# Designing a nanobody against a Paenibacillus mRNA interferase

The target is an mRNA interferase from Paenibacillus: MSLVMERRGAEAKTIKRMEVWEVDLPAGDGSVQGGHRPCVVISNDMGNKYSPVVIVVPLTSSKLKKRMPTHVFVDANECGVFNDSTALCEQVLTVKKERLQYKIFEMPKNYIGKIRNAINISLSL

The starting nanobody, numbered sequentially along its chain, is: EVQLVESGGRLVRTGGSLRLSCAASGFTFSTYNMGWFRQAPGKEREVVAAIRASDDKTWHADFVKGRFTISRDNAKNTVYLQMNSLKPEDTAVYYCAANNNDDPLGSYEYWGQGTQVTVSS

The predicted pose of the binder on its target:
Amino acid sequence: MSLVMERRGAEAKTIKRMEVWEVDLPAGDGSVQGGHRPCVVISNDMGNKYSPVVIVVPLTSSKLKKRMPTHVFVDANECGVFNDSTALCEQVLTVKKERLQYKIFEMPKNYIGKIRNAINISLSL
Amino acid sequence: EVQLVESGGRLVRTGGSLRLSCAASGFTFSTYNMGWFRQAPGKEREVVAAIRASDDKTWHADFVKGRFTISRDNAKNTVYLQMNSLKPEDTAVYYCAANNNDDPLGSYEYWGQGTQVTVSS
């Protein structure tokens, strides 16, 4: 078999920290987010460039029953998108790059600190 | 049977203009958000523009803002992408897609087969 010439998938995916992508996650389980949904890339750009995986947190537009300090509100107007959402920074996931389906938008730089703080809380850092 | 059929892709010069059309059938067009995506060879698919069904509010990716305009005509079950000031980096297969989510940038359920746009220098 000569599928070894399939360089096409390896070439062009450029993934940067704070980009939101549609990601094909495994099916959810209770509060664990799953299926095709937007996720923000939280891994650093050296890893994003050279690793076969990236680290993400999912976004949800669903009404949350309990607000947690690990939740970051994502304002639609600030991001230039249609609907508000929430990044669930307690649901840190590693995914293969091929699970990233398409880029949606990049969060404004002021979200870096908010995401970092929520992850620090989630991991007691 | 749901079908989305893109048309209008062709070779154009840098700085040129082109209008893509996507004819939809097999679903209630007016209740679906519509989007345009593109994929260049060896690159990942990216969302270009979207239009919300409920109020026709539009969104355009930063790399096309000011140059491309999405619109729809519910009477003709058709979505359009007007592409102006074309650049070589706009060369791609362009896909239309439909979803009935609350978020027009969310998961897309139906996809067309695509139309090739090539921008030459």

Every structure here is predicted, and every effect comes from a computed assessment of the interface rather than a measurement.

## 1. What does K57→S/S107→T do?

Result: The nanobody is a poorer predicted binder, so the starting design remains the parent sequence. Binder K57, in CDR2, lies against target F82, while S107, in CDR3, hydrogen-bonds to target E22 and the H36 backbone. Shortening one side chain and branching the other may disturb these contacts, but the variant cannot be placed reliably.

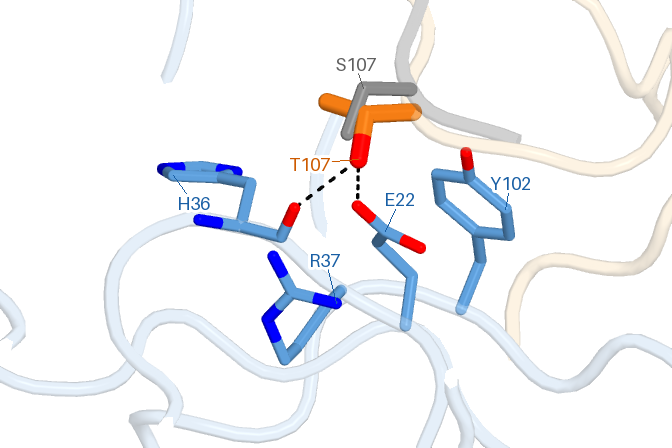
Binder S107→T near target E22, H36 and Y102, with the old side chain gray, the new one orange and target residues blue. These views use one predicted model apiece and draw its polar contacts as dashes; the text follows the consensus of the predictions, so the two can differ.

## 2. How does D103→Q/S107→N fare?

Result: The modelled interface deteriorates. Binder D103, in CDR3, only grazes target F82 and N83, so the hydrogen-bonding serine looks the likelier loss. With no dependable binding geometry for the variant, that remains a guess.

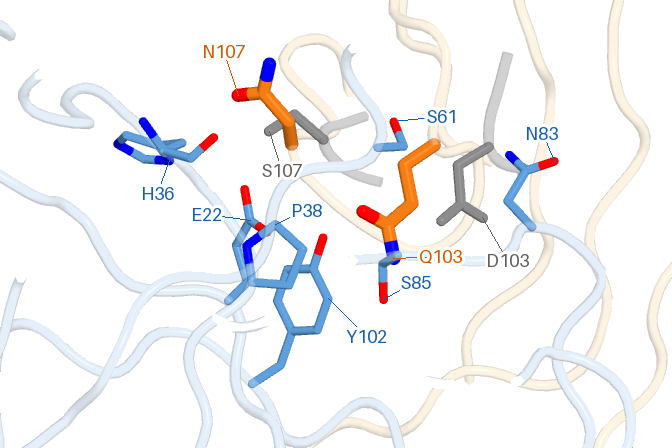
Binder D103→Q/S107→N near target E22, H36 and N83.

## 3. What happens with D102→Q/G106→E?

Result: This is a far better predicted binder, and it becomes the parent sequence. The backbones of binder D102 and G106, both in CDR3, originally hydrogen-bond to target N83 and Y102, respectively. The new glutamine hardly reaches N83, while the glutamate rests against target P38.

The binder's framework also engages target K103: E44 leans on it, and R45 and V47 form backbone-to-backbone hydrogen bonds with it. These gains may outweigh the lost contacts of binder A50 with target F82 and binder R52 with target N83. Neither mutation can take sole credit.

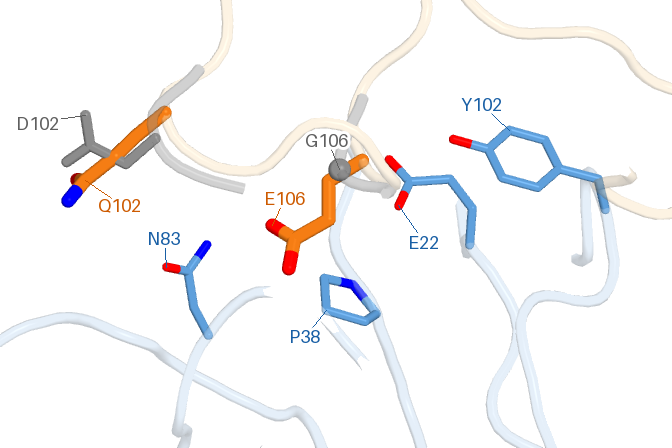
Binder D102→Q/G106→E near target P38, N83 and Y102.

## 4. What is the effect of R52→E/T58→I?

Result: The modelled interface deteriorates sharply. In CDR2, position 52 still meets target F82 and position 58 still only brushes it. Binder V47 loses target I104, while binder Y108 gains target Y102. The charge reversal could matter, but these modest changes do not explain so large a drop.

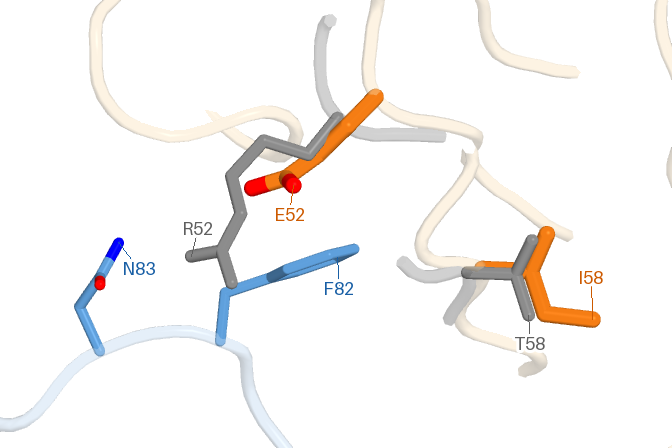
Binder R52→E/T58→I beside target F82 and N83.

## 5. Where does W59→N/P104→V lead?

Result: It yields a much poorer predicted binder, with no trustworthy placement on the target. Binder W59 hydrogen-bonds to the backbone of target G80, and both it and binder P104 press against target F82. Asparagine lacks tryptophan's broad aromatic face and valine lacks proline's backbone restraint, so either could be responsible.

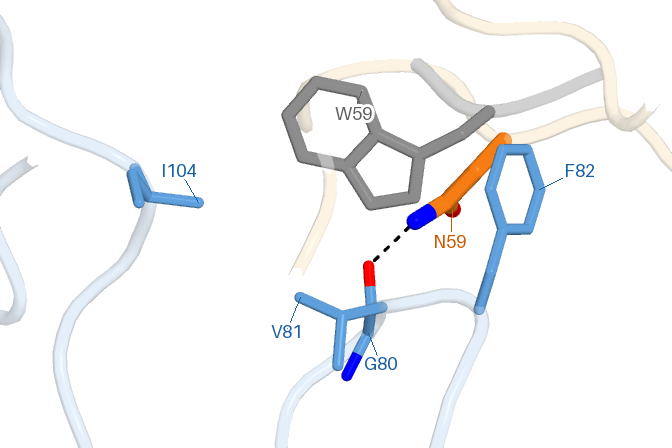
Binder W59→N near target G80, V81 and F82.

## 6. What about W59→Y/P104→W?

Result: Again the modelled interface deteriorates badly, and the binding arrangement is uncertain. Tyrosine is aromatic but may not reproduce tryptophan's bond to target G80, and a bulky residue at binder position 104 may crowd target F82. Keeping a ring at 59 is not enough in this pairing.

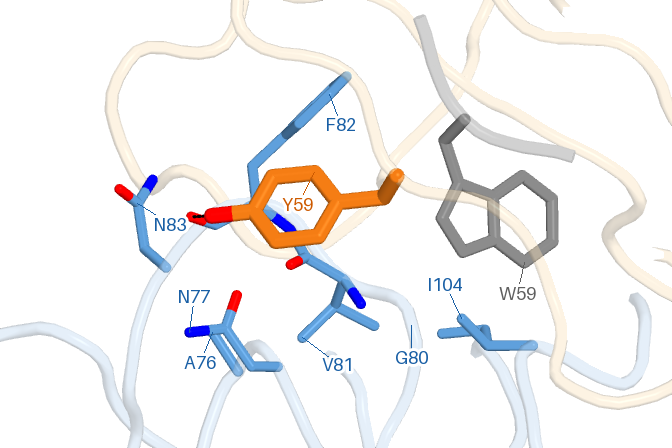
Binder W59→Y near target G80, F82 and N83.

## 7. How does R52→L/K57→S compare?

Result: The variant is a poorer predicted binder than the parent sequence. Both CDR2 positions touch target F82 before and after, so the contacts offer no clear explanation. The length or positive charge of the original side chains may contribute.

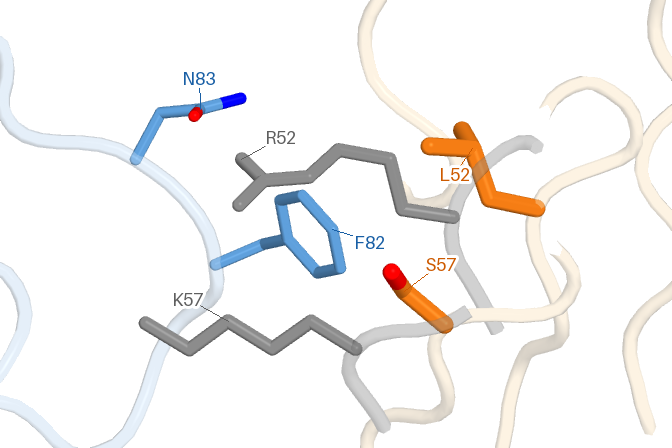
Binder R52→L/K57→S beside target F82 and N83.

## 8. What follows from Q102→D/S107→P?

Result: A far poorer predicted binder emerges, without a reliable docked structure. Binder Q102, which only skims target N83, returns to its starting identity. Binder S107 uses its backbone to hydrogen-bond with target E22 and Y102. Proline has no backbone NH and restricts loop shape, making it a plausible culprit.

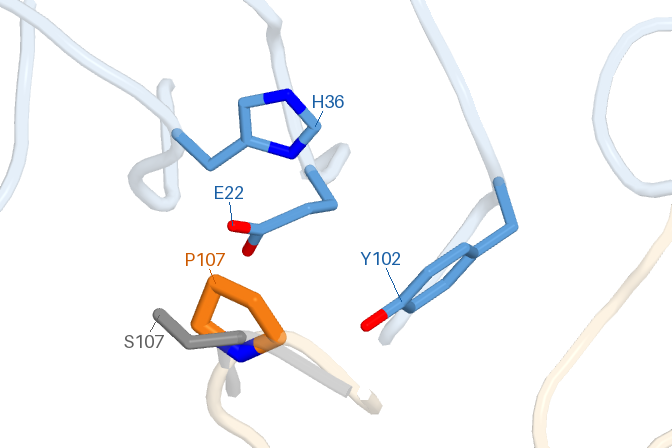
Binder S107→P near target E22, H36 and Y102.

## 9. What does L105→Y/Y108→N change?

Result: The modelled interface deteriorates greatly. Binder L105 nestles against hydrophobic target V81, F82 and I104 and makes a backbone hydrogen bond to target Y102, which binder Y108 scarcely contacts. A larger, more polar tyrosine may fit the leucine's site badly, though the variant's position is too uncertain to tell.

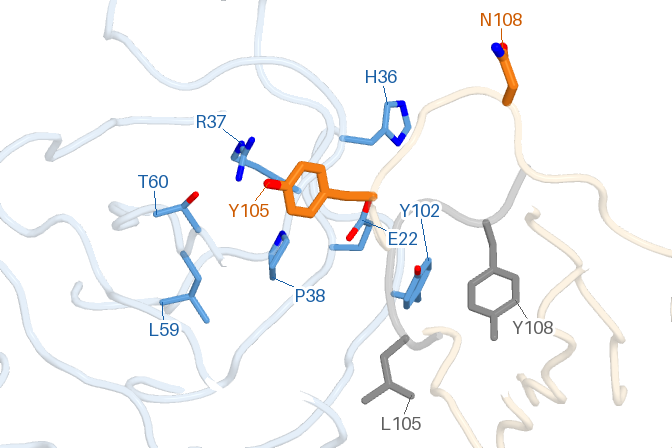
Binder L105→Y/Y108→N, overlaid on the parent's pose, near target E22, P38 and Y102.

## 10. How does T31→E/E106→G turn out?

Result: The pair makes a poorer predicted binder. Position 31, in CDR1, has no stable target contact either way. Glycine at 106 trades packing against target P38 for a backbone bond to target Y102. Contacts with target F82 and N83 return, but binder E44 loses target W21 and its salt bridge to target K103. This suggests that a side chain at 106 helps seat the framework.

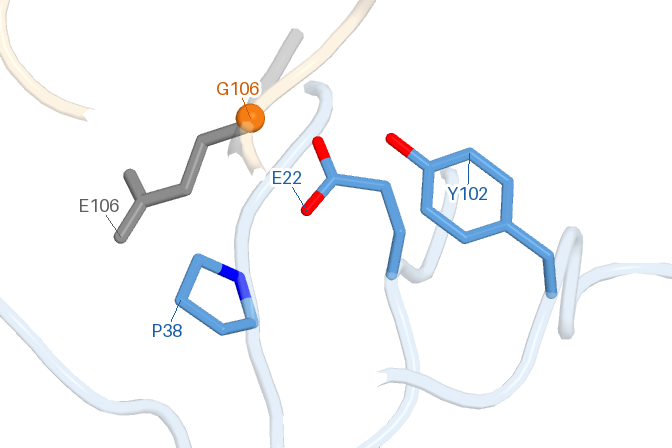
Binder E106→G near target E22, P38 and Y102.

## 11. What comes of L105→W/E106→G?

Result: Here the modelled interface deteriorates. Tryptophan keeps leucine's hydrophobic partners and also reaches target P38, but gives up the backbone bond to target Y102. Glycine bonds to target E22 and Y102 instead. Meanwhile, binder E44 loses its packing and R45 its backbone bond with target K103, so local gains may come at the framework's expense.

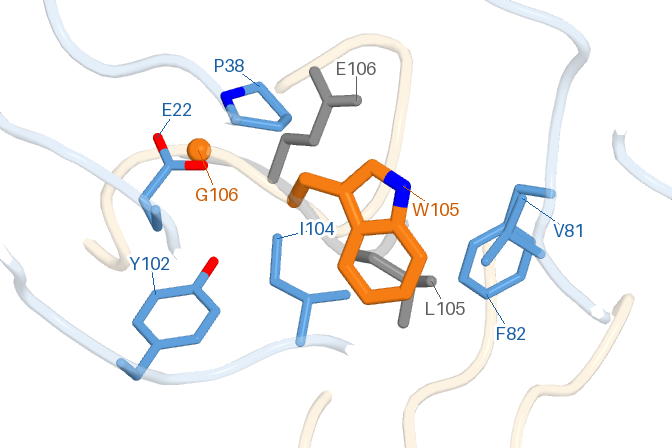
Binder L105→W/E106→G near target P38, V81, F82 and I104.

## 12. What does E106→R/S107→P bring?

Result: The design is a much poorer predicted binder, and its orientation on the target is unresolved. Arginine reverses the charge beside target P38, while proline may disrupt backbone bonds to target E22 and Y102. Both variants with P107 fare badly, although neither tests it alone.

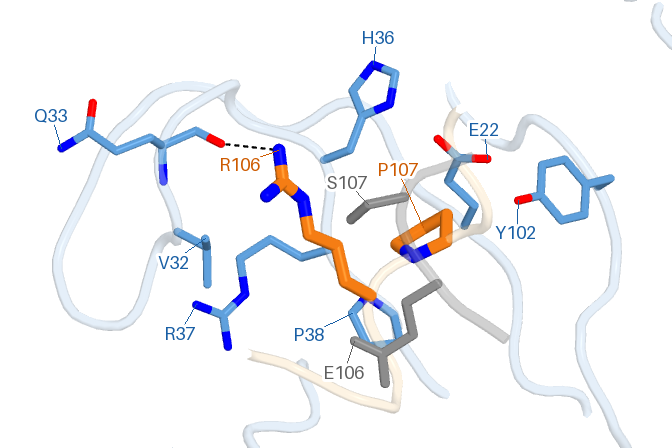
Binder E106→R/S107→P near target E22, P38 and Y102.

## 13. How does L105→G/E106→L play out?

Result: The modelled interface deteriorates. Glycine gives up the hydrophobic packing at 105, while leucine at 106 touches target P38 and V81. The nanobody shifts, gaining contacts with target F82 but losing the framework's backbone bonds to target K103. A leucine one position along apparently cannot stand in for binder L105.

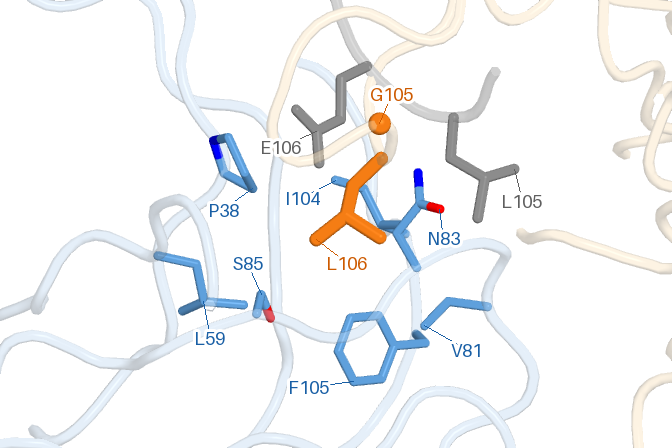
Binder L105→G/E106→L near target P38, V81 and I104.

## 14. What happens with T31→D/E106→V?

Result: The modelled interface improves, and this variant becomes the parent sequence. Binder position 31 still has no lasting target contact. Valine keeps the packing against target P38, and its compact, nonpolar side chain may suit the proline ring better than glutamate does.

Binder A50 regains target F82, and the backbone of binder Q102 hydrogen-bonds to target N83 as binder D103 loses its own bond there. Valine is the likelier contributor, but the two mutations are not tested separately.

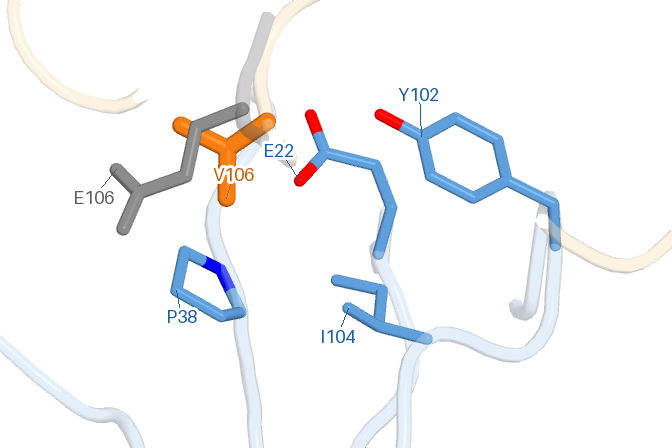
Binder E106→V near target E22, P38 and Y102.

## 15. What is the effect of D103→Y/Y108→W?

Result: This is a far poorer predicted binder. In the parent sequence, binder D103 sits against target N83 and Y108 only just reaches target Y102. Two enlarged side chains may distort CDR3, but there is no reliable model of the complex to confirm it.

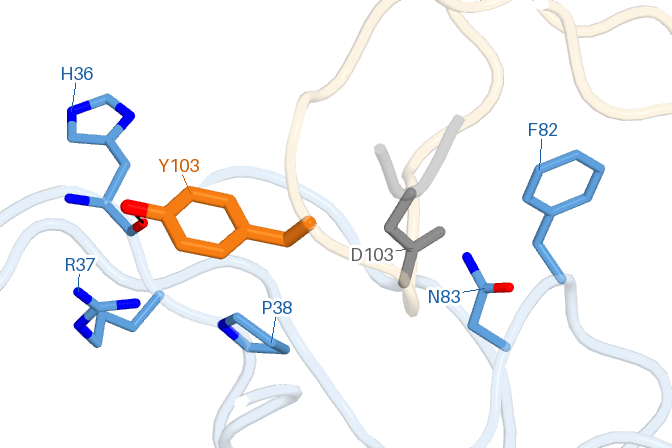
Binder D103→Y near target P38, F82 and N83.

## 16. How does K57→F/T58→M fare?

Result: The modelled interface deteriorates steeply. Phenylalanine contacts target F82 just as lysine does, and methionine loses only threonine's faint touch on that residue. The contacts leave the size of the decline unexplained.

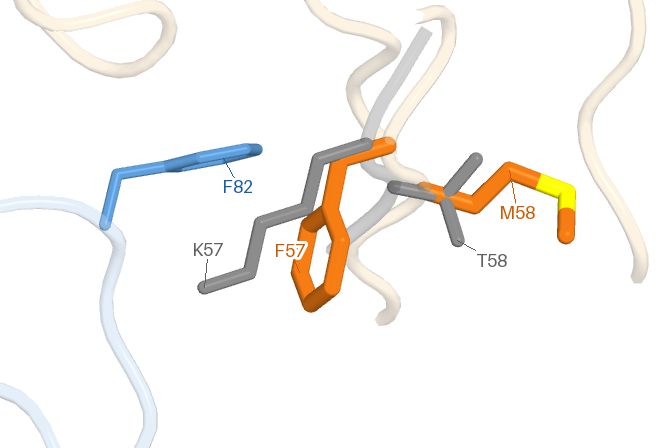
Binder K57→F/T58→M beside target F82.

## What does this target want from a binder?

The best design comes from trial 14. It carries T31→D/D102→Q/G106→V relative to the start and is a far better predicted binder, with a confidently modelled interface.

Its sequence is: EVQLVESGGRLVRTGGSLRLSCAASGFTFSDYNMGWFRQAPGKEREVVAAIRASDDKTWHADFVKGRFTISRDNAKNTVYLQMNSLKPEDTAVYYCAANNNQDPLVSYEYWGQGTQVTVSS

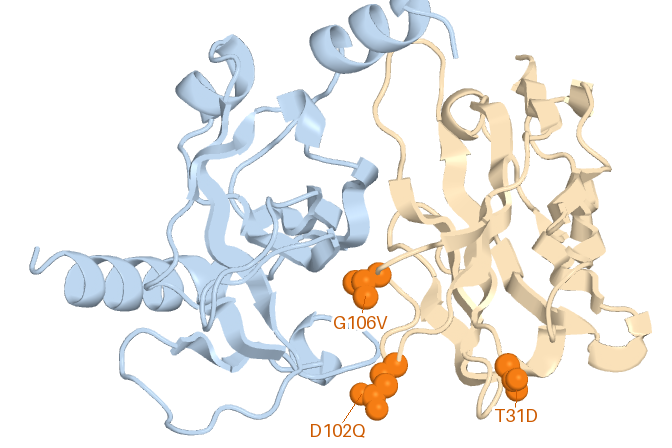
The whole final complex, with the target pale blue, the binder pale orange and side chains that differ from the start as orange spheres.

The predictions favor surrounding target F82 with binder A50, R52, K57, W59, P104 and L105. That means keeping long, basic side chains at 52 and 57, tryptophan at 59 to bond with target G80, proline at 104, and leucine at 105 to cover target V81 and I104 as well.

Elsewhere in CDR3, they favor glutamine at 102 beside target N83, a side chain such as valine at 106 against target P38, and serine at 107 with its backbone bonded to target E22 and Y102.

The framework, never mutated here, carries much of the remaining modelled interface. Binder F37, R45, V47 and W111 offer aromatic or aliphatic surface to target Y102, while binder E44's salt bridge and the backbones of R45 and V47 hold target K103.

The predictions disfavor proline at binder position 107, a return to glycine at 106, glycine or large aromatics at 105, and added aromatic bulk at 57, 103, 104 or 108. Because all the mutations come in pairs, these single-position preferences remain inferences.